Designing a nanobody against the transcription factor Pcc1

Target, Pcc1 from Acetobacteraceae: MSEQFAPVEFHCVVEASPGALSRVLEPLAKRDLVPDTVRATREGATLRVSLTVLRMPVEMIHLVEGNIGQIFGVLRQETTLLAQRRAAA

Starting nanobody: EVQLVESGGGVVQPGGSLRLSCAASGFTGSTLRYLWYRQAAGIERELIASINTDGNTRYADSVKGRFTISRDNSENTMYLQMNSLRAEDTGLYYCVKFIRVGYPGYRSVSENHWGQGTLVTVSS

In silico complex, binder last:
């Protein structure tokens, strides 16, 4: 039994379109999660988006990964556990 | 090594049909989605069809109602049925798989893997 949280970054590259950023944010919104940071950068025909959730429910990580991965036009996605990167000393 | 090999391209008259196939081999990751892209000369690649692992499909407006994406039960082969072909459908057609793979330092990474393309020419 555990209520477990982890700091997580969801990063993706999608084909640029007017609704693309909204579609990347929707998986968090429908789970009542507010991202701690949102960064989006247009790179030509693509949009690079990074979302950070510092207290991400661990059981929901794969659901958000799956939703982002199903976006029409997603070219790449990456998920990082931020504590693992800090612990790499 | 992942390989995607398209076949079934060729020359066809306007109004005609073609069926493209895509055979996949060498995968070590999990496939999340199958896709078809096309590229006419001098134009950016266009995503035209996708099918998720649960069987849900999506199409670009330019091909909706004329093209059908499908895959067989093995999940290593996918198809694009193209009907009512038009001159503007001419181009190089790419089979693409969106695959979860492992990279050091990441919990997960998913990315597109592309075939070499098969040429479709629609001309009278």
């Amino acid at each position: 039994m555990s209520e477990q949280f982890a700091p997580v970054e969801f990063h993706c590259v999608v084909e640029a379109s007017p609704g693309a950023l909204s579609r990347v944010l929707e998986p968090l919104a429908k789970r009542d999660l507010v991202p701690d940071t949102v960064r989006a950068t247009r790179e030509g025909a693509t949009l690079r988006v990074s979302l950070t959730v510092l207290r991400m429910p661990v059981e929901m990580i794969h659901l958000v990964e799956g939703n982002i991965g199903q976006i029409f036009g997603v070219l790449r996605q990456e998920t990082t556990l931020l504590a693992q990167r800090r612990a790499a000393a | 090594e992942v390989q995607l090999v398209e076949s079934g391209g060729g020359v066809v008259q306007p109004g005609g049909s073609l069926r493209l196939s895509c055979a996949a081999s060498g995968f070590t990751g999990s496939t999340l989605r199958y896709l078809w892209y096309r590229q006419a000369a001098g134009i950016e690649r266009e995503l035209i069809a996708s099918i998720n692992t649960d069987g849900n499909t999506r199409y670009a407006d330019s091909v909706k109602g004329r093209f059908t994406i499908s895959r067989d039960n093995s999940e290593n082969t996918m198809y694009l049925q193209m009907n009512s072909l038009r001159a503007e459908d001419t181009g190089l057609y790419y089979c693409v798989k969106f695959i979860r793979v492992g990279y050091p330092g990441y919990r997960s990474v998913s990315e597109n893997h592309w075939g070499q393309g098969t040429l479709v020419t629609v001309s009278s």

The site on Pcc1 comprises a helix bearing Glu65, Gly69 and Gln70, a loop from Ile71 to Val74, and a strand from Leu75 to Leu81. The nanobody's CDR3 pairs with that strand, while its CDR1, CDR2 and framework meet the helix, the loop and nearby Glu15. Residues are numbered sequentially along each chain, without an antibody scheme. All structures and outcomes here are computed, and none is measured. Each step is compared with the best design so far, called the reference.

1. Problem: Assume Y106P is introduced in CDR3. Is binding predicted to drop? Solution: No, it is predicted to stay about level. Binder Tyr106 only grazes target Thr79 and Thr80, whereas proline makes a backbone hydrogen bond with target Leu81. Binder Tyr103 and Arg107 also gain packing, but no clear benefit follows, and the reference stands.

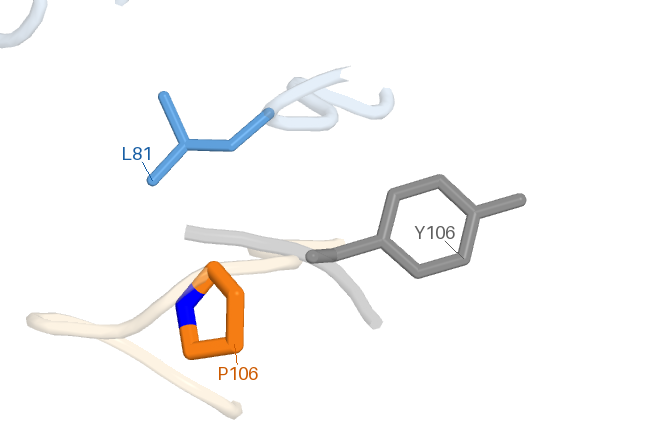
Y106P near target Leu81, with the old binder laid onto the new pose, the old side chain gray, the new one orange and the target blue. In every panel, a dashed line is a polar contact in that particular model; only those that persist from model to model count as bonds in the text.

2. Problem: Tell me whether S110P, in CDR3, affects binding. Solution: It seems to: predicted binding weakens greatly. Binder Ser110 pairs backbone to backbone with target Gln77, and the variant cannot be placed reliably. Proline lacks an amide hydrogen and constrains the chain, which probably spoils the strand pairing.

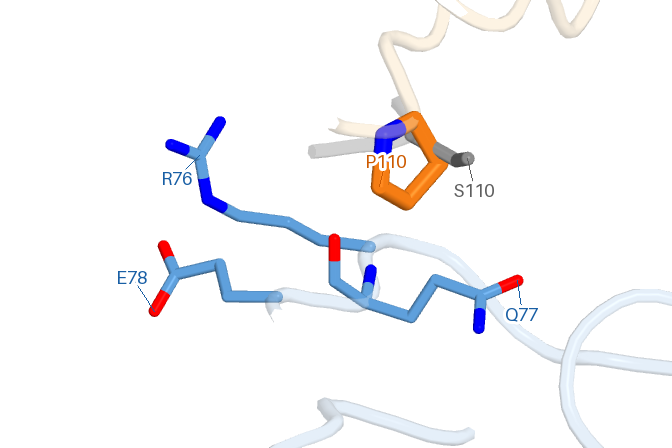
S110P laid onto the earlier pose, beside target Arg76, Gln77 and Glu78.

3. Problem: Consider V109N in CDR3. Does it raise, lower or preserve predicted binding? Solution: It lowers it sharply. Binder Val109 rests against target Glu78, while asparagine leaves the pose uncertain. Valine's branched side chain favors an extended backbone, so it may supply strand shape as well as packing.

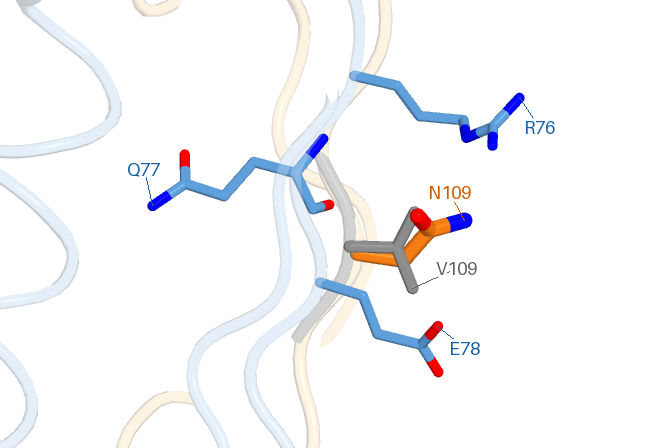
V109N with target Arg76, Gln77 and Glu78.

4. Problem: Is the effect of F98L, in CDR3, on predicted affinity positive, negative or null? Solution: Strongly negative. Binder Phe98 covers target Gly69 and Val74, and no dependable complex emerges with leucine. Glycine leaves a flat patch on the helix, which a broad ring plausibly fits better than a smaller, branched group.

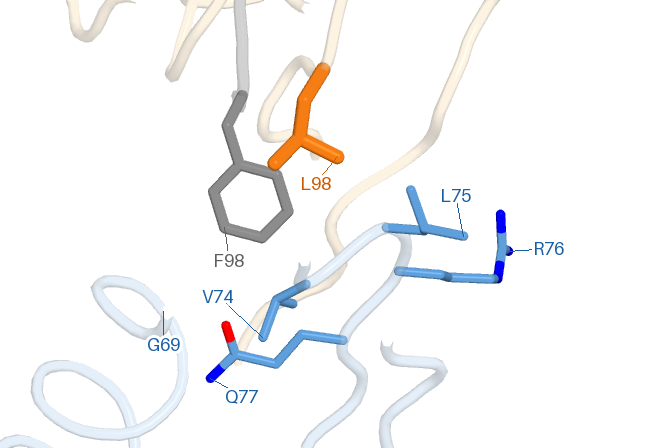
F98L facing target Gly69 and Val74 through Gln77.

5. Problem: Does N112K, in CDR3, make this a weaker binder? Solution: Yes, it is predicted to be far weaker. Binder Asn112 shares a backbone hydrogen bond with target Leu75, and the lysine variant finds no settled position. Lysine could make the same bond, so that contact does not explain the loss.

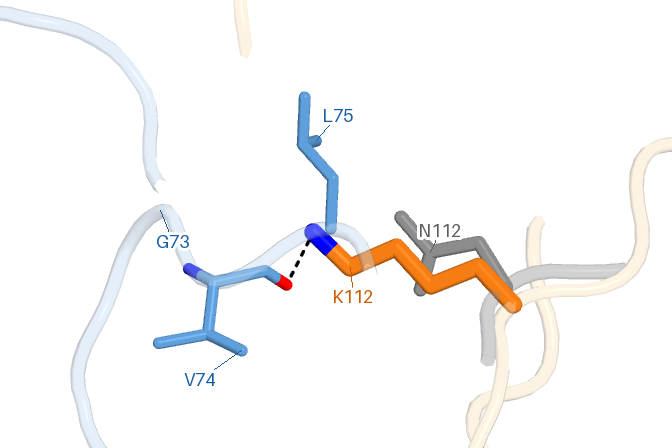
N112K beside target Gly73, Val74 and Leu75.

6. Problem: Assume S30Y and R33G are introduced together in CDR1. Is binding predicted to drop? Solution: Yes, steeply. Binder Ser30 has no lasting contact, but Arg33 hydrogen-bonds to the backbone of target Gly69 and leans on Gln70. The variant's placement is doubtful. Losing arginine seems the likelier cause, though neither change is tested alone.

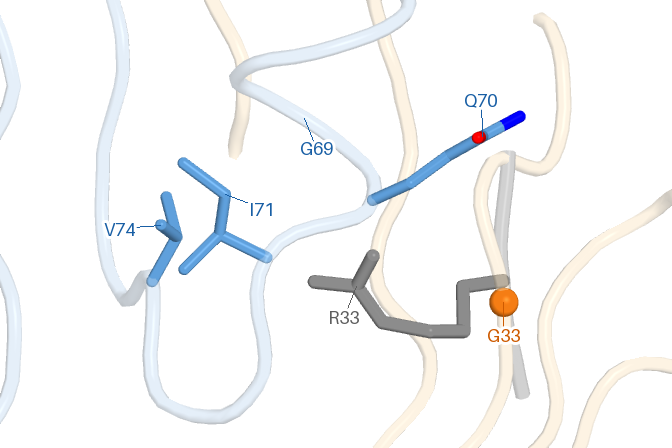
R33G with target Gly69, Gln70, Ile71 and Val74.

7. Problem: Tell me whether R100A, in CDR3, affects binding. Solution: It doesn't appear to, as the prediction hardly moves. Binder Arg100 forms a salt bridge with target Glu65, and alanine keeps no stable contact. The bridge looks dispensable here, perhaps because pairing charges barely repays taking them out of water. The reference retains arginine.

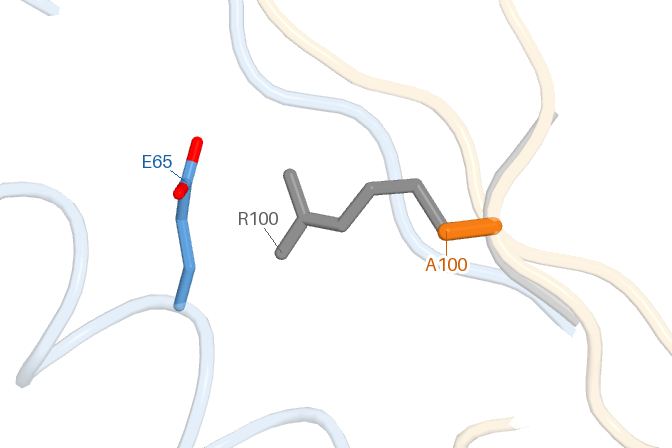
R100A opposite target Glu65.

8. Problem: Consider V109G. Does it raise, lower or preserve predicted binding? Solution: It lowers it greatly. Glycine removes the binder side chain that lies against target Glu78, and the complex becomes ill defined. Like asparagine, glycine is a poor strand former, which supports the idea that valine steadies this stretch.

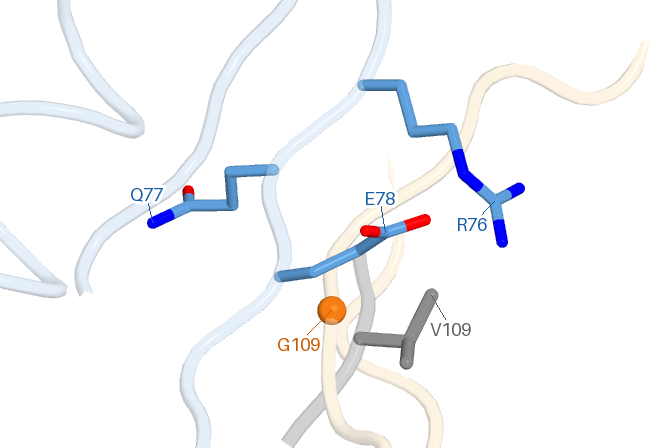
V109G laid onto the earlier pose, near target Arg76, Gln77 and Glu78.

9. Problem: Is the joint effect of F98R and S108T, both in CDR3, positive, negative or null? Solution: Strongly negative for predicted affinity. A charge replaces the ring over target Gly69 and Val74. Threonine adds a methyl where binder Ser108 hydrogen-bonds to target Glu65 and pairs with Thr79. No trustworthy pose results. Step 4 casts suspicion on F98R, without clearing S108T.

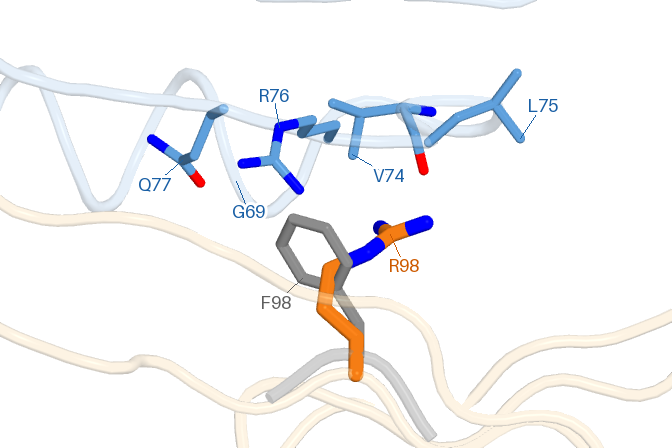
F98R laid onto the earlier pose, facing target Gly69 and Val74 through Gln77.

10. Problem: Does S110K make this a weaker binder? Solution: No, it is predicted to be far stronger and becomes the reference. Binder Lys110 keeps serine's backbone pairing with target Gln77, adds packing and hydrogen bonding to that residue, and bonds to the backbone of target Glu65. Its reach across strand and helix apparently outweighs the bonds that binder Arg100 and Ser108 lose with Glu65.

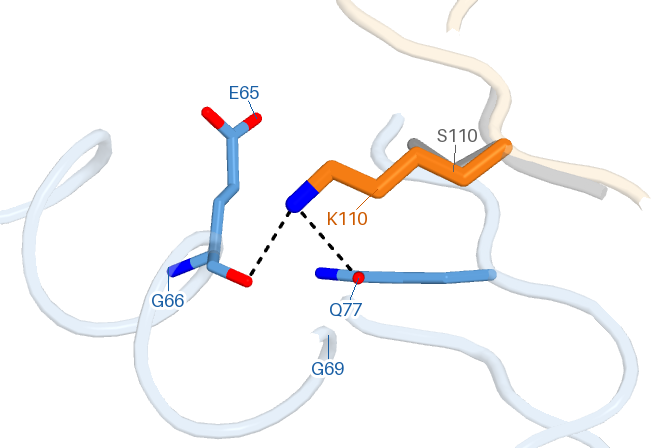
S110K among target Glu65, Gly66, Gly69 and Gln77.

11. Problem: Assume Y106H and N112Y are introduced in CDR3. Is binding predicted to drop? Solution: Yes, by a wide margin. In this reference, binder Tyr106 lies against target Glu78, and binder Asn112 against target Leu75. The variant has no convincing fit. A bulky residue at 112 may be unwelcome, as with lysine, but either change could be responsible.

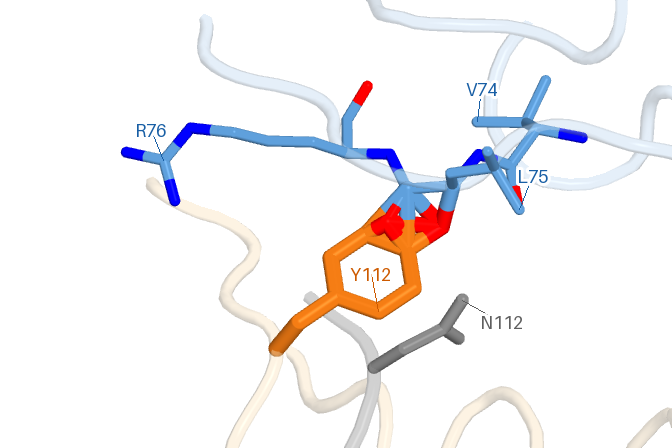
N112Y beside target Val74, Leu75 and Arg76.

12. Problem: Tell me whether Y106H with E111D, also in CDR3, affects binding. Solution: It seems to: predicted binding weakens severely. Binder Tyr106 contacts target Glu78, and binder Glu111 forms a salt bridge with target Arg76. The new geometry is unresolved. The shorter aspartate may reach Arg76 poorly, although histidine, shared with step 11, is also suspect.

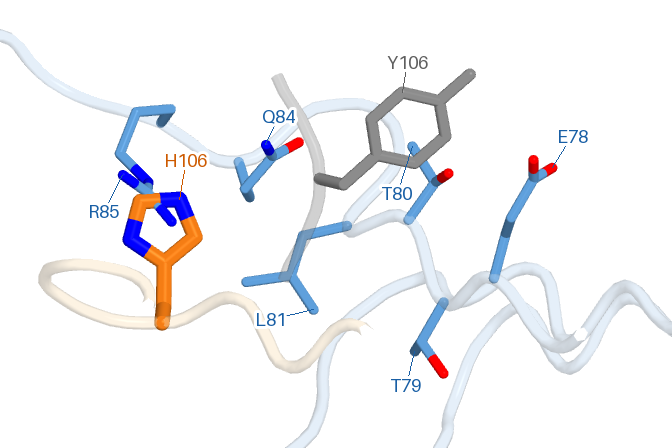
Y106H laid onto the earlier pose, near target Glu78 through Leu81, Gln84 and Arg85.

13. Problem: Consider Y59F in CDR2 with Y106T in CDR3. Do they raise, lower or preserve predicted binding? Solution: They lower it drastically. Binder Tyr59, which just brushes target Phe72, loses its hydroxyl, and position 106 loses the ring that meets target Glu78. The pose becomes unreliable. That ring may matter in this reference, but proline is tolerated in step 1, so the cause remains open.

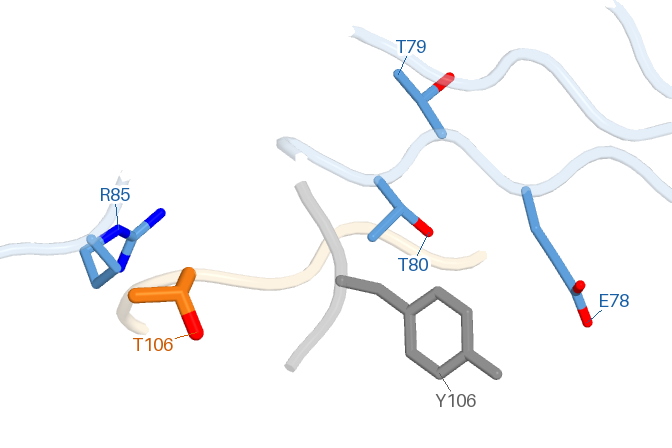
Y106T laid onto the earlier pose, near target Glu78, Thr79, Thr80 and Arg85.

14. Problem: Is the effect of L32I in CDR1 with K110A in CDR3 positive, negative or null? Solution: Positive for predicted affinity, and both are carried forward. Binder Leu32 has no regular partner, whereas isoleucine nestles against target Gly69 and Gln70. Binder Ala110 keeps only the backbone pairing with target Gln77. The pose shifts: binder Arg33 gains the backbones of target Ile71 and Val74 and packing on Phe72, while framework contacts with target Glu15, Ala45 and Phe72 disappear. A better seat for CDR1 may compensate for lysine's contacts, but neither change earns separate credit.

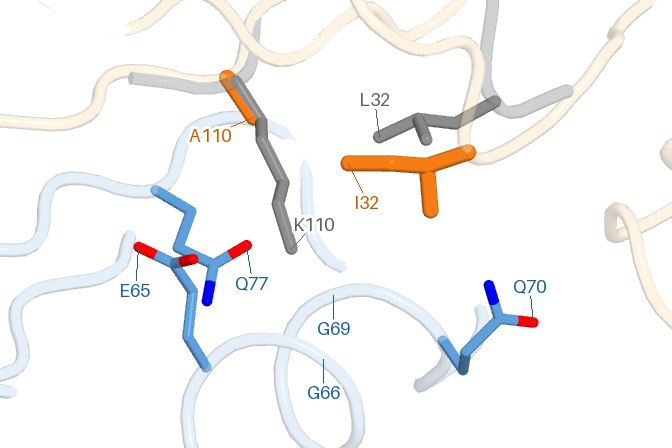
K110A and L32I with target Glu65, Gly66, Gly69, Gln70 and Gln77.

15. Problem: Do R33Q in CDR1 and G102R in CDR3 make this a weaker binder? Solution: No, a stronger one by prediction, and it becomes the reference. Binder Gln33 keeps arginine's bonds to the target backbone at Gly69 and Ile71, trading Val74 and Phe72 for packing on Gln70. Binder Arg102 forms a salt bridge with target Glu65, where glycine has no steady contact. Binder Tyr37, Leu47 and Arg58 gain contacts as Asn52 and Thr53 lose some, so the benefit may be distributed.

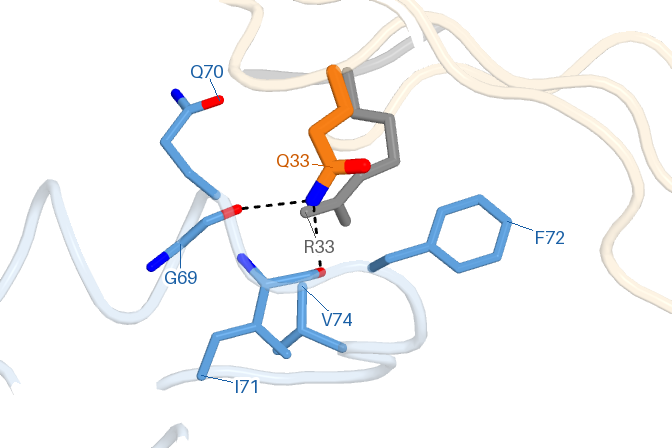
R33Q beside target Gly69 through Phe72 and Val74.

16. Problem: Assume Y59A is introduced in CDR2. Is binding predicted to drop? Solution: No, it is predicted to stay about level, and the reference stands. Tyrosine and alanine alike only skim target Phe72, suggesting that this binder side chain contributes little here.

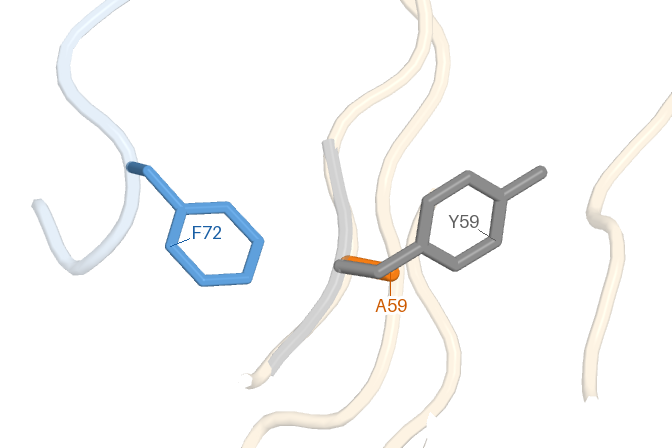
Y59A near target Phe72.

17. Problem: Tell me whether R107N with A110T, both in CDR3, affects binding. Solution: It seems to: predicted binding weakens, and neither is kept. Binder position 107 exchanges a salt bridge with target Glu78 for a hydrogen bond to the Leu81 backbone. Binder Thr110 adds contacts with target Gln77, yet binder Tyr37, Tyr106 and Glu111 lose theirs with target Glu15, Leu81 and Arg76. The lost salt bridges may outweigh the gains, though the changes cannot be separated.

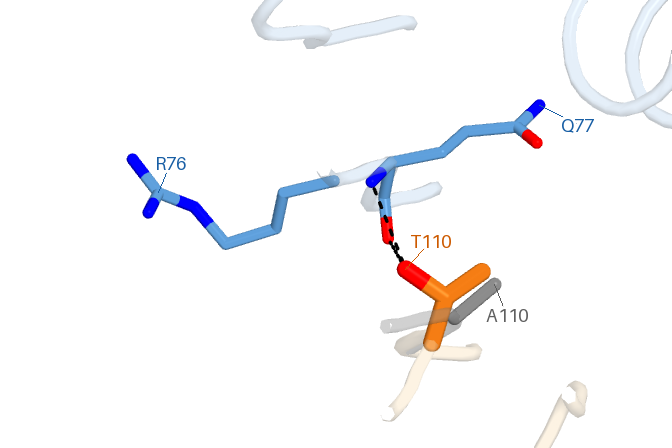
A110T beside target Arg76 and Gln77.

The best design comes from step 15. It carries L32I, R33Q, G102R and S110A relative to the start and is predicted to bind far better, with a confidently modelled interface.

Final nanobody: EVQLVESGGGVVQPGGSLRLSCAASGFTGSTIQYLWYRQAAGIERELIASINTDGNTRYADSVKGRFTISRDNSENTMYLQMNSLRAEDTGLYYCVKFIRVRYPGYRSVAENHWGQGTLVTVSS

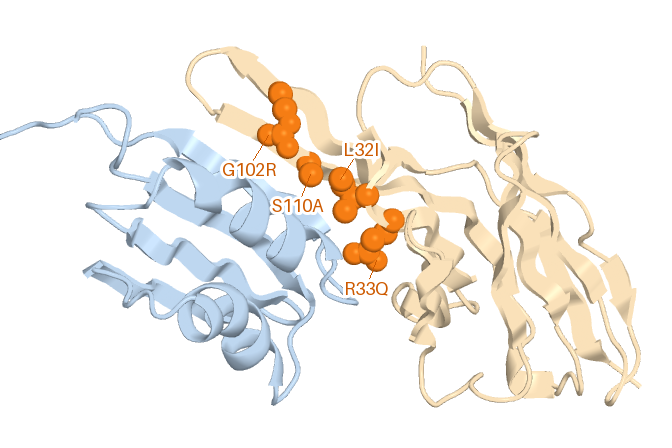
The final complex, with the target pale blue, the binder pale orange and the side chains that differ from the start as orange spheres.

What does Pcc1 want from a binder? The predictions favor an extended CDR3 whose backbone, at positions 108 and 110, pairs with target Thr79 and Gln77, supported by a strand-forming valine at 109 and an aromatic Phe98 over target Gly69 and Val74. At binder position 110, they favor lysine over serine, and alanine when accompanied by Ile32.

Around this core, the favored binder offers a hydrogen-bond donor at 33 to the target backbone at Gly69 and Ile71, and sets Leu47, Ser50 and Arg58 against target Phe72. Its charges complement the target's: binder Arg102 meets Glu65, Arg107 meets Glu78, and Glu111 meets Arg76, although none of these is tested alone. Binder Tyr59 and Arg100 tolerate alanine where tried.

The predictions argue against proline at 110, glycine or asparagine at 109, giving up the ring at 98, and lysine at 112. Paired changes also counsel caution with glycine at 33, histidine or threonine at 106, and aspartate at 111.